Engineer: The target is a DUF4158 domain-containing protein from an uncultured Thiodictyon species, possibly just one domain of it: MKRCWDEQELIEHWTFFAAEQPLLGNRTDRGRIGVAVLLKFFRINARFPRYHGDVPGPVLAFVGEQLSVPPVVWFDYDLTGRSSKRDR

The starting binder is a nanobody, numbered sequentially along its chain: QVQLVESGGGLVQAGGSLRLSCAASGITFSDYYMAWYRQDPGKQRALVARISTKGKTAYDDSVKGRFTISRDNAKNTVHLQMNSLKPEDTAVYYCNALRFGSGTQYWGQGTQVTVSS

Folding the sequences together gives this model.
């Protein structure tokens, strides 16, 4: 995916609103940041991430800060497990 | 000491307008993304509008064309112009400041907006 994101691009493509809140639901922090990233990543790239590094650090920071989830928690989301398959 | 102080809320009839203001102190205001969130009773806070440090905006679909977020870095204020108000806009509105990269985030105490039909 695109590696460099300025503020304009971040707010345009990586902002979460009320319509997206039900998709994040009552999940753990790991589930919330996982689903949040999968949702926006797919809308931008028409595919899911294949590994955690597919998502640039500044993007993870922007997403995690909006959700009040430490961005590092993204690396605990199992991209190959049952939770990921269900969230897709 | 950081403070975000909202004002401009109140009771208004449907179709009317309100202008919310948020005065920030204790931060380098120009470094912060500013936002307005709302909270309905029994629900989580939801983003209404956000404005970047460079003035780029994003809006919830339910308020596009009716609400406008703006900032004045010289006065350390962010505003929400709320036009064509509907009863479903009734909520407590909160000012939010987010310093991208650091994770530093601040909230105001909220201002009540009540729209009567």
């Amino acid at each position: 995916m695109k590696r460099c994101w300025d503020e304009q691009e971040l707010i345009e493509h990586w902002t979460f609103f009320a319509a997206e809140q039900p998709l994040l639901g009552n999940r753990t922090d790991r589930g919330r940041i996982g689903v949040a990233v999968l949702l926006k990543f797919f809308r931008i790239n028409a595919r899911f991430p294949r590994y955690h590094g597919d998502v640039p650090g500044p993007v993870l920071a922007f997403v995690g800060e909006q959700l009040s989830v430490p961005p590092v928690v993204w690396f605990d989301y199992d991209l190959t497990g049952r939770s990921s398959k269900r969230d897709r | 000491q950081v403070q975000l102080v909202e004002s401009g809320g109140g009771l208004v009839q449907a179709g009317g307008s309100l202008r919310l203001s948020c005065a920030a102190s204790g931060i380098t205001f120009s470094d912060y993304y500013m936002a307005w969130y709302r909270q309905d009773p029994g629900k989580q806070r939801a983003l209404v509008a956000r404005i970047s440090t460079k003035g780029k905006t994003a809006y919830d679909d339910s308020v596009k064309g009716r609400f406008t977020i703006s900032r004045d870095n010289a006065k350390n204020t962010v505003h929400l112009q709320m036009n064509s108000l509907k009863p479903e806009d009734t909520a407590v509105y909160y000012c939010n400041a987010l310093r991208f990269g650091s994770g530093t985030q601040y909230w105001g105490q909220g201002t009540q907006v009540t729209v009567s039909s």

How does it sit?

Analyst: Every structure and binding change here is a computational prediction, not an observation. The nanobody's CDR2 lies against a target helix carrying Glu7, Gln8 and Ile11. Its CDR3 meets another at Ala61, Phe62 and Glu65, and Tyr33 of CDR1 bridges the two. Framework residues cover the target's Phe17, Ala18 and Gln21. Each mutant is compared with the incumbent, the best design so far.

Engineer: What happens with aspartate in place of the binder's Lys56?

Analyst: This CDR2 lysine rests against target Gln8. The modelled interface improves, and the mutant becomes the incumbent. Asp56 keeps that contact and hydrogen-bonds to the Gln8 backbone, though it sits near the like charge of target Glu7. The new bond may help, or lysine may simply suit this spot poorly.

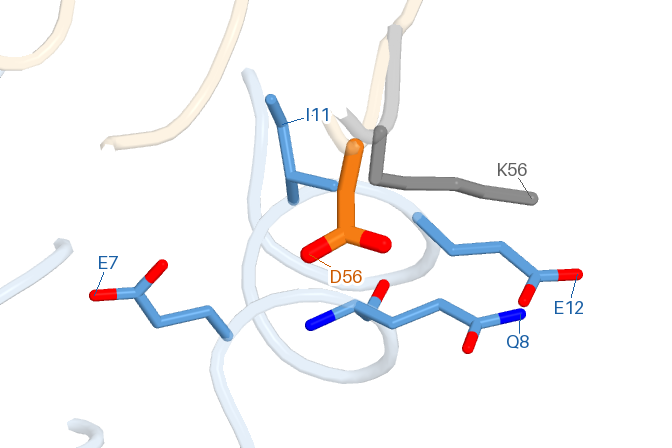
Aspartate in place of Lys56 near Glu7, Gln8, Ile11 and Glu12, with the old side chain gray, the new one orange and target residues blue. Dashes in these pictures mark polar contacts in a single prediction; the text goes by what most predictions agree on, which may be fewer bonds.

Engineer: And lysine in place of Ile51?

Analyst: Ile51, in CDR2, only grazes target Ile11. The mutant is far less likely to bind, by the model, and is dropped. It has no reliable pose to inspect. This position usually faces a nanobody's core, where a charge could unsettle the loop.

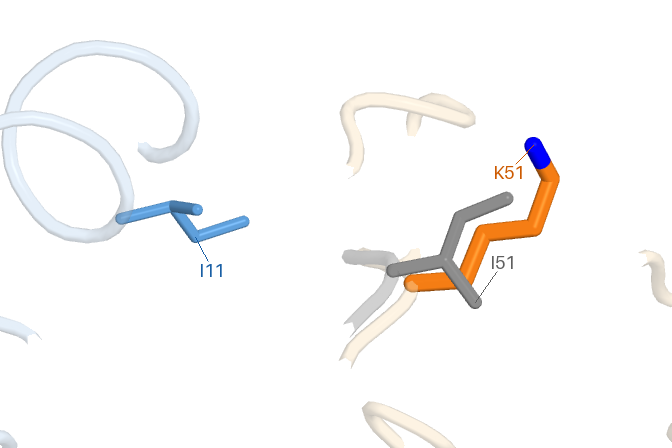
Lysine in place of Ile51, with target Ile11.

Engineer: What about serine in place of Lys54?

Analyst: In the incumbent, this CDR2 lysine lies against target Glu7 and hydrogen-bonds to it through the backbone. The substitution is predicted to diminish binding sharply, so lysine stays. No dependable pose emerges. Serine has the same backbone, so the loss probably reflects the lysine's reach or its positive charge beside the glutamate.

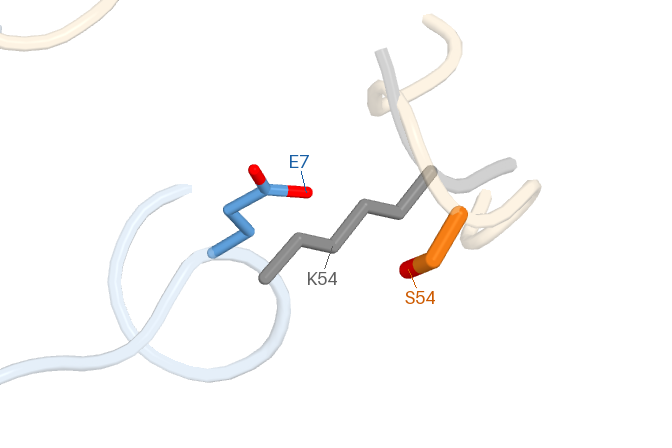
Serine in place of Lys54, with target Glu7.

Engineer: Suppose we put arginine in place of Ser52.

Analyst: Ser52, also in CDR2, nestles against target Glu7 and hydrogen-bonds to it. The calculation strongly disfavors the mutant and cannot place it with confidence. Arginine complements glutamate in charge, but it may be too large for a spot that holds a small hydroxyl. Ser52 remains.

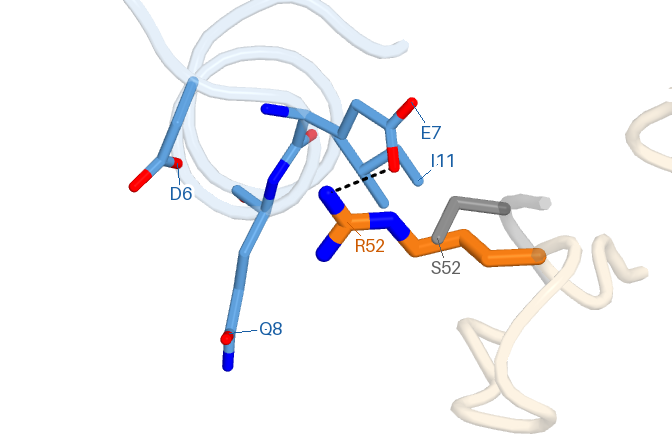
Arginine in place of Ser52, with target Asp6, Glu7, Gln8 and Ile11.

Engineer: In CDR3, how does glutamate in place of Gly103 fare?

Analyst: Gly103 makes only glancing contact with target Glu65 in the incumbent. The substitution is predicted to be severely deleterious and is discarded. The pose is uncertain, but a second acid could repel Glu65, and the loop may need glycine's flexibility.

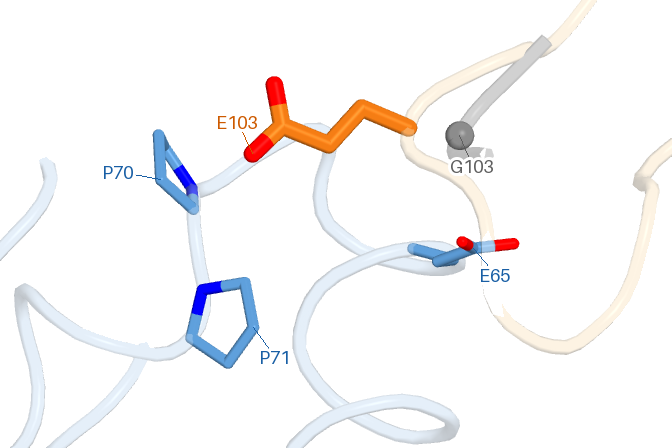
Glutamate in place of Gly103, with target Glu65, Pro70 and Pro71.

Engineer: What does serine in place of Thr53 do?

Analyst: This CDR2 threonine presses against target Glu7, hydrogen-bonding through both backbone and side chain. The mutant is much less likely to bind, by the model, so threonine stays. There is no trustworthy pose. Serine retains the hydroxyl, which suggests that threonine's methyl group supplies packing or holds the hydroxyl in position.

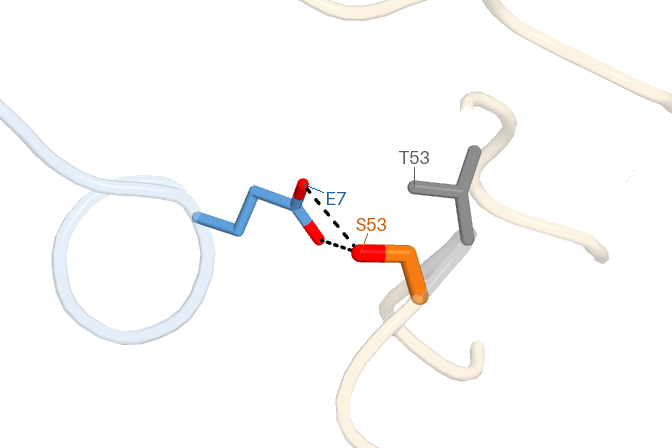
Serine in place of Thr53, with target Glu7.

Engineer: And arginine in place of Gly101?

Analyst: The backbone of Gly101, in CDR3, hydrogen-bonds to target Glu65. Arginine is disfavored by the calculation and is not kept. The mutant has no settled pose, but a large side chain may hinder the backbone's close approach, despite the attractive charge.

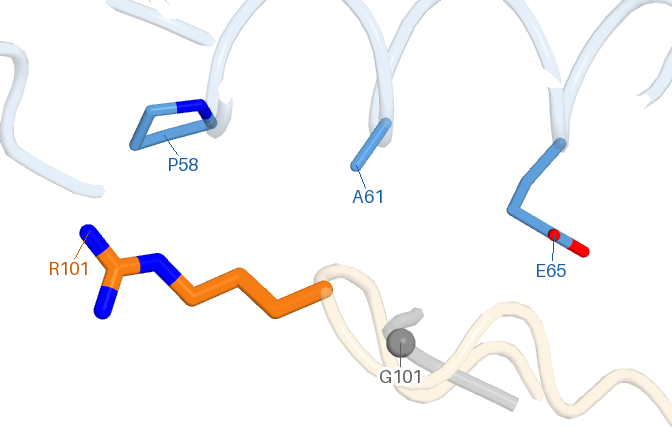
Arginine in place of Gly101, with target Pro58, Ala61 and Glu65.

Engineer: What about asparagine in place of Tyr59?

Analyst: Tyr59, at the end of CDR2, just brushes target Phe17. The substitution is predicted to boost binding, and Asn59 joins Asp56 in the incumbent. Asparagine touches Phe17 just as lightly, so the contacts don't explain the gain.

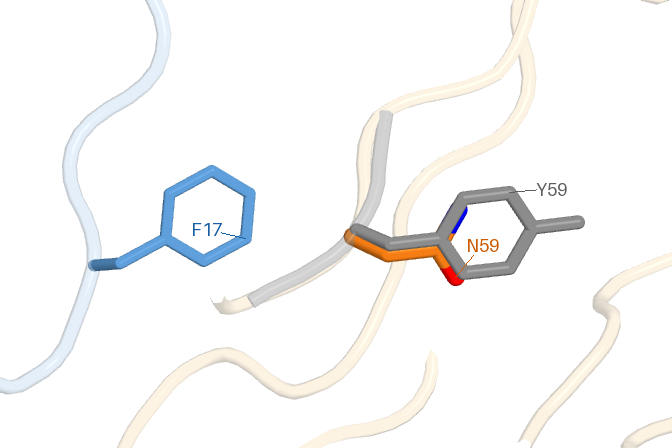
Asparagine in place of Tyr59, with target Phe17.

Engineer: How about aspartate in place of Ser52?

Analyst: The serine still sits against target Glu7, hydrogen-bonded to it. Aspartate is predicted to be highly deleterious, and the incumbent stands. No reliable pose results. Aspartate would presumably replace a hydrogen-bond donor with a repelling charge. Together with the arginine mutant, this points to a need for something small and neutral.

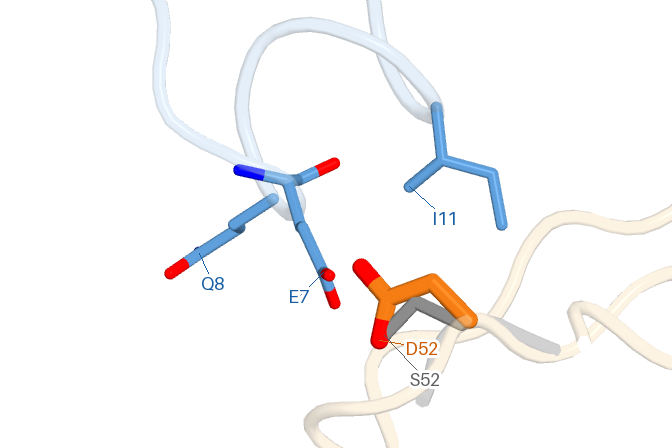
Aspartate in place of Ser52, laid onto the earlier design's pose, with target Glu7, Gln8 and Ile11.

Engineer: What happens with leucine in place of Arg50?

Analyst: Arg50, at the start of CDR2, lies against target Ile11. The modelled interface deteriorates, so arginine is retained. Leucine still meets Ile11, and the binder's Tyr33 now does too. However, binder Ala58 loses Ile11, and binder Arg45 loses its backbone hydrogen bond to target Gln21. A hydrophobic partner seems apt for isoleucine, but the shorter residue may shift how the binder sits.

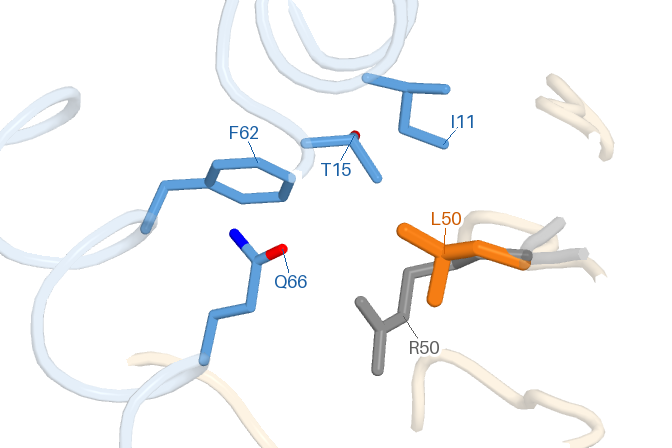
Leucine in place of Arg50, with target Ile11, Thr15, Phe62 and Gln66.

Engineer: And phenylalanine in place of Asp56?

Analyst: In the incumbent, Asp56 contacts target Gln8 and lies near the like-charged Glu7. The mutant is more likely to bind, by the model, and takes over, carrying Phe56 and Asn59. The ring rests on both Glu7 and Gln8. It probably covers the nonpolar stems of their side chains while removing the repulsion.

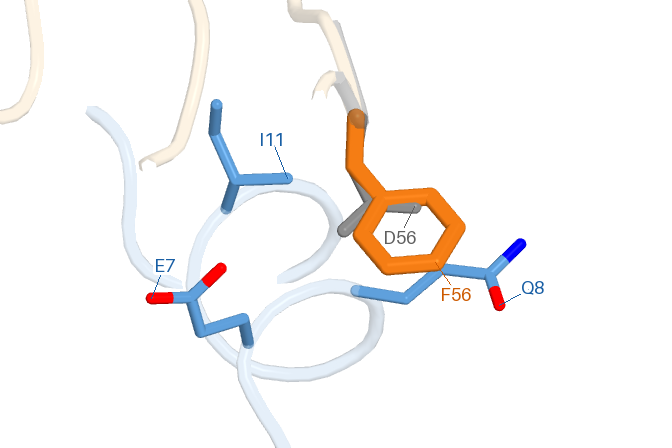
Phenylalanine in place of Asp56, with target Glu7, Gln8 and Ile11.

Engineer: What about asparagine in place of Arg50?

Analyst: The arginine still rests on target Ile11. The substitution is predicted to diminish binding and is set aside. Asparagine keeps that contact, but binder Ala58 loses target Ile11 and Thr15, and binder Phe100 loses target Gln66. As with leucine, the losses fall elsewhere, suggesting that arginine's length or charge helps seat the wider interface.

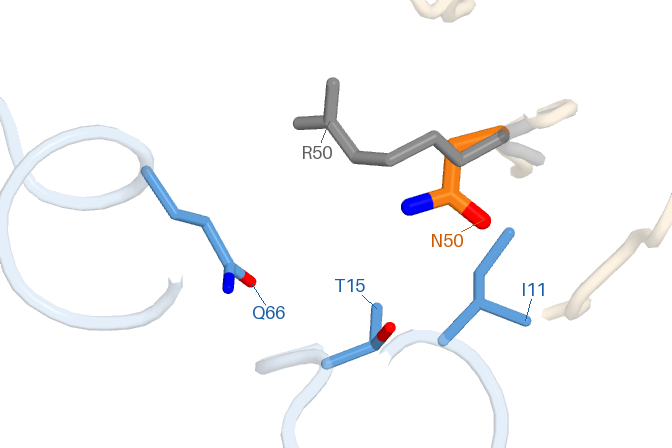
Asparagine in place of Arg50, with target Ile11, Thr15 and Gln66.

Engineer: How does tyrosine in place of Ser102 fare?

Analyst: This CDR3 serine scarcely reaches target Glu65. The substitution is predicted to be neutral, leaving the incumbent unchanged. Tyrosine makes no more contact, so the side chain probably points away from the target.

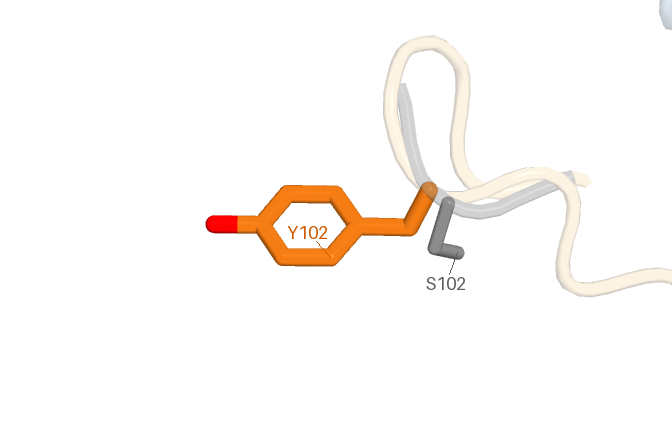
Tyrosine in place of Ser102, with no target residue close enough to draw.

Engineer: And lysine in place of Arg99?

Analyst: Arg99, also in CDR3, is only marginally in touch with target Glu65. The calculation has no real preference, so arginine stays. Lysine is equally peripheral and preserves the charge, which may be why little changes.

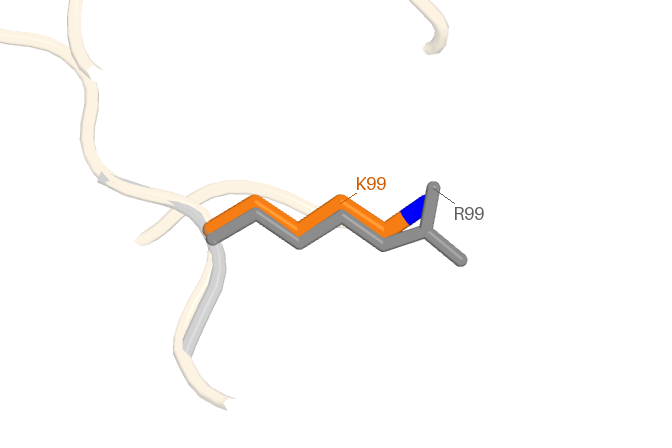
Lysine in place of Arg99, with no target residue close enough to draw.

Engineer: Suppose we put arginine in place of Leu98.

Analyst: Leu98, in CDR3, leans on target Glu65. The modelled interface deteriorates badly, and leucine is kept. Arginine does maintain the contact, adding a salt bridge with Glu65 and a hydrogen bond to its backbone. But binder Arg45 loses its backbone hydrogen bond to target Gln21, and binder Gln105 loses its hydrogen bond to target Ser68. Accommodating arginine may pull the binder out of position.

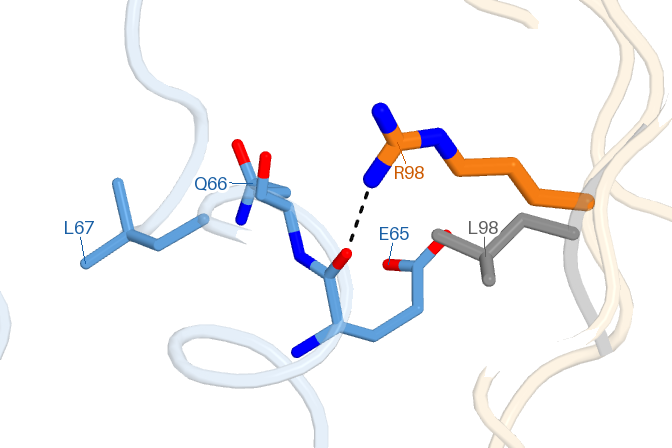
Arginine in place of Leu98, with target Glu65, Gln66 and Leu67.

Engineer: What does arginine in place of Lys54 do?

Analyst: Lys54 still lies along target Glu7, with its backbone hydrogen bond. Predicted binding is about the same, so the incumbent holds. Arginine reproduces those contacts. Set beside the serine mutant, this suggests that a long, positive side chain is what counts.

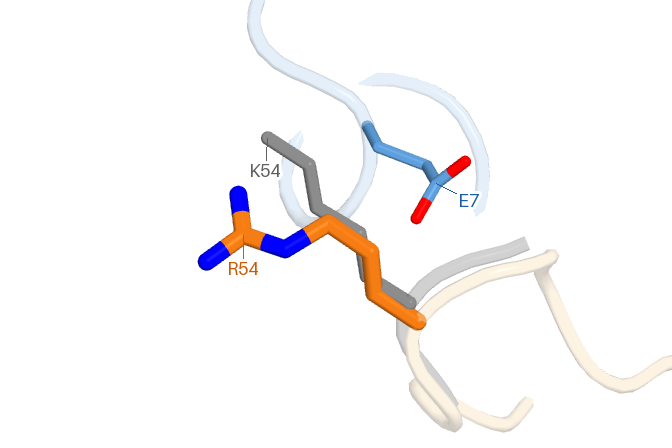
Arginine in place of Lys54, with target Glu7.

Engineer: And arginine in place of Asn59?

Analyst: Asn59 only skims target Phe17. The substitution is predicted to be neutral and is not adopted. Arginine makes similarly faint contact, so the earlier gain may owe more to removing tyrosine than to adding asparagine.

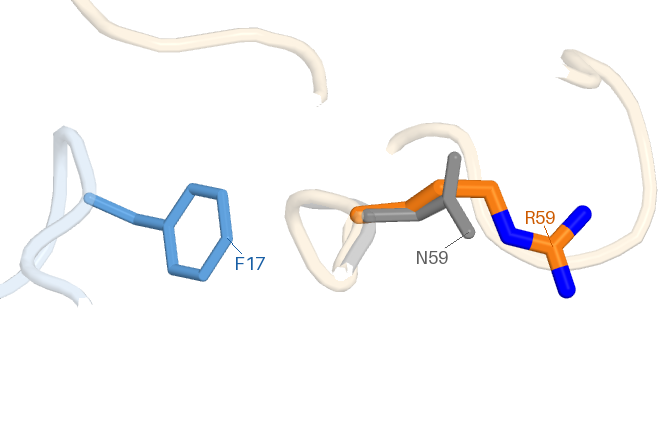
Arginine in place of Asn59, with target Phe17.

Engineer: Which design comes out best overall?

Analyst: The one with phenylalanine in place of Lys56 and asparagine in place of Tyr59. It is far more likely to bind than the starting design, by the model, though confidence in its interface is only moderate. Its sequence is: QVQLVESGGGLVQAGGSLRLSCAASGITFSDYYMAWYRQDPGKQRALVARISTKGFTANDDSVKGRFTISRDNAKNTVHLQMNSLKPEDTAVYYCNALRFGSGTQYWGQGTQVTVSS

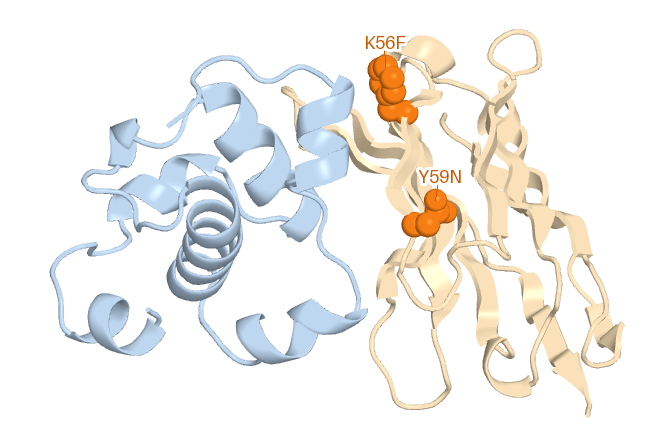
The whole final complex, with the target pale blue, the binder pale orange and side chains that differ from the start as orange spheres.

Engineer: What does this target want from a binder?

Analyst: Around target Glu7, the predictions favor small hydrogen-bonding hydroxyls at binder Ser52 and Thr53, including threonine's methyl, and lysine or arginine at 54. They favor phenylalanine over either charged residue tried at 56, arginine at 50 against target Ile11, and the hydrophobic Ile51 in support.

Near target Glu65, they favor Leu98 and glycines at 101 and 103. Binder Tyr33 and Phe100 cover target Phe62, while Leu47, Ala58 and Asp60 meet target Phe17, though none of these was varied. Positions 99 and 102 look tolerant, and 59 does better in the model with asparagine or arginine than with tyrosine.

The predictions argue against shortening the side chains at 50 or 54, putting a charge at 51 or 52, and replacing those glycines with charged residues. They also caution against adding arginine merely because a glutamate is nearby: even a new salt bridge can come with a poorer modelled fit across the whole interface.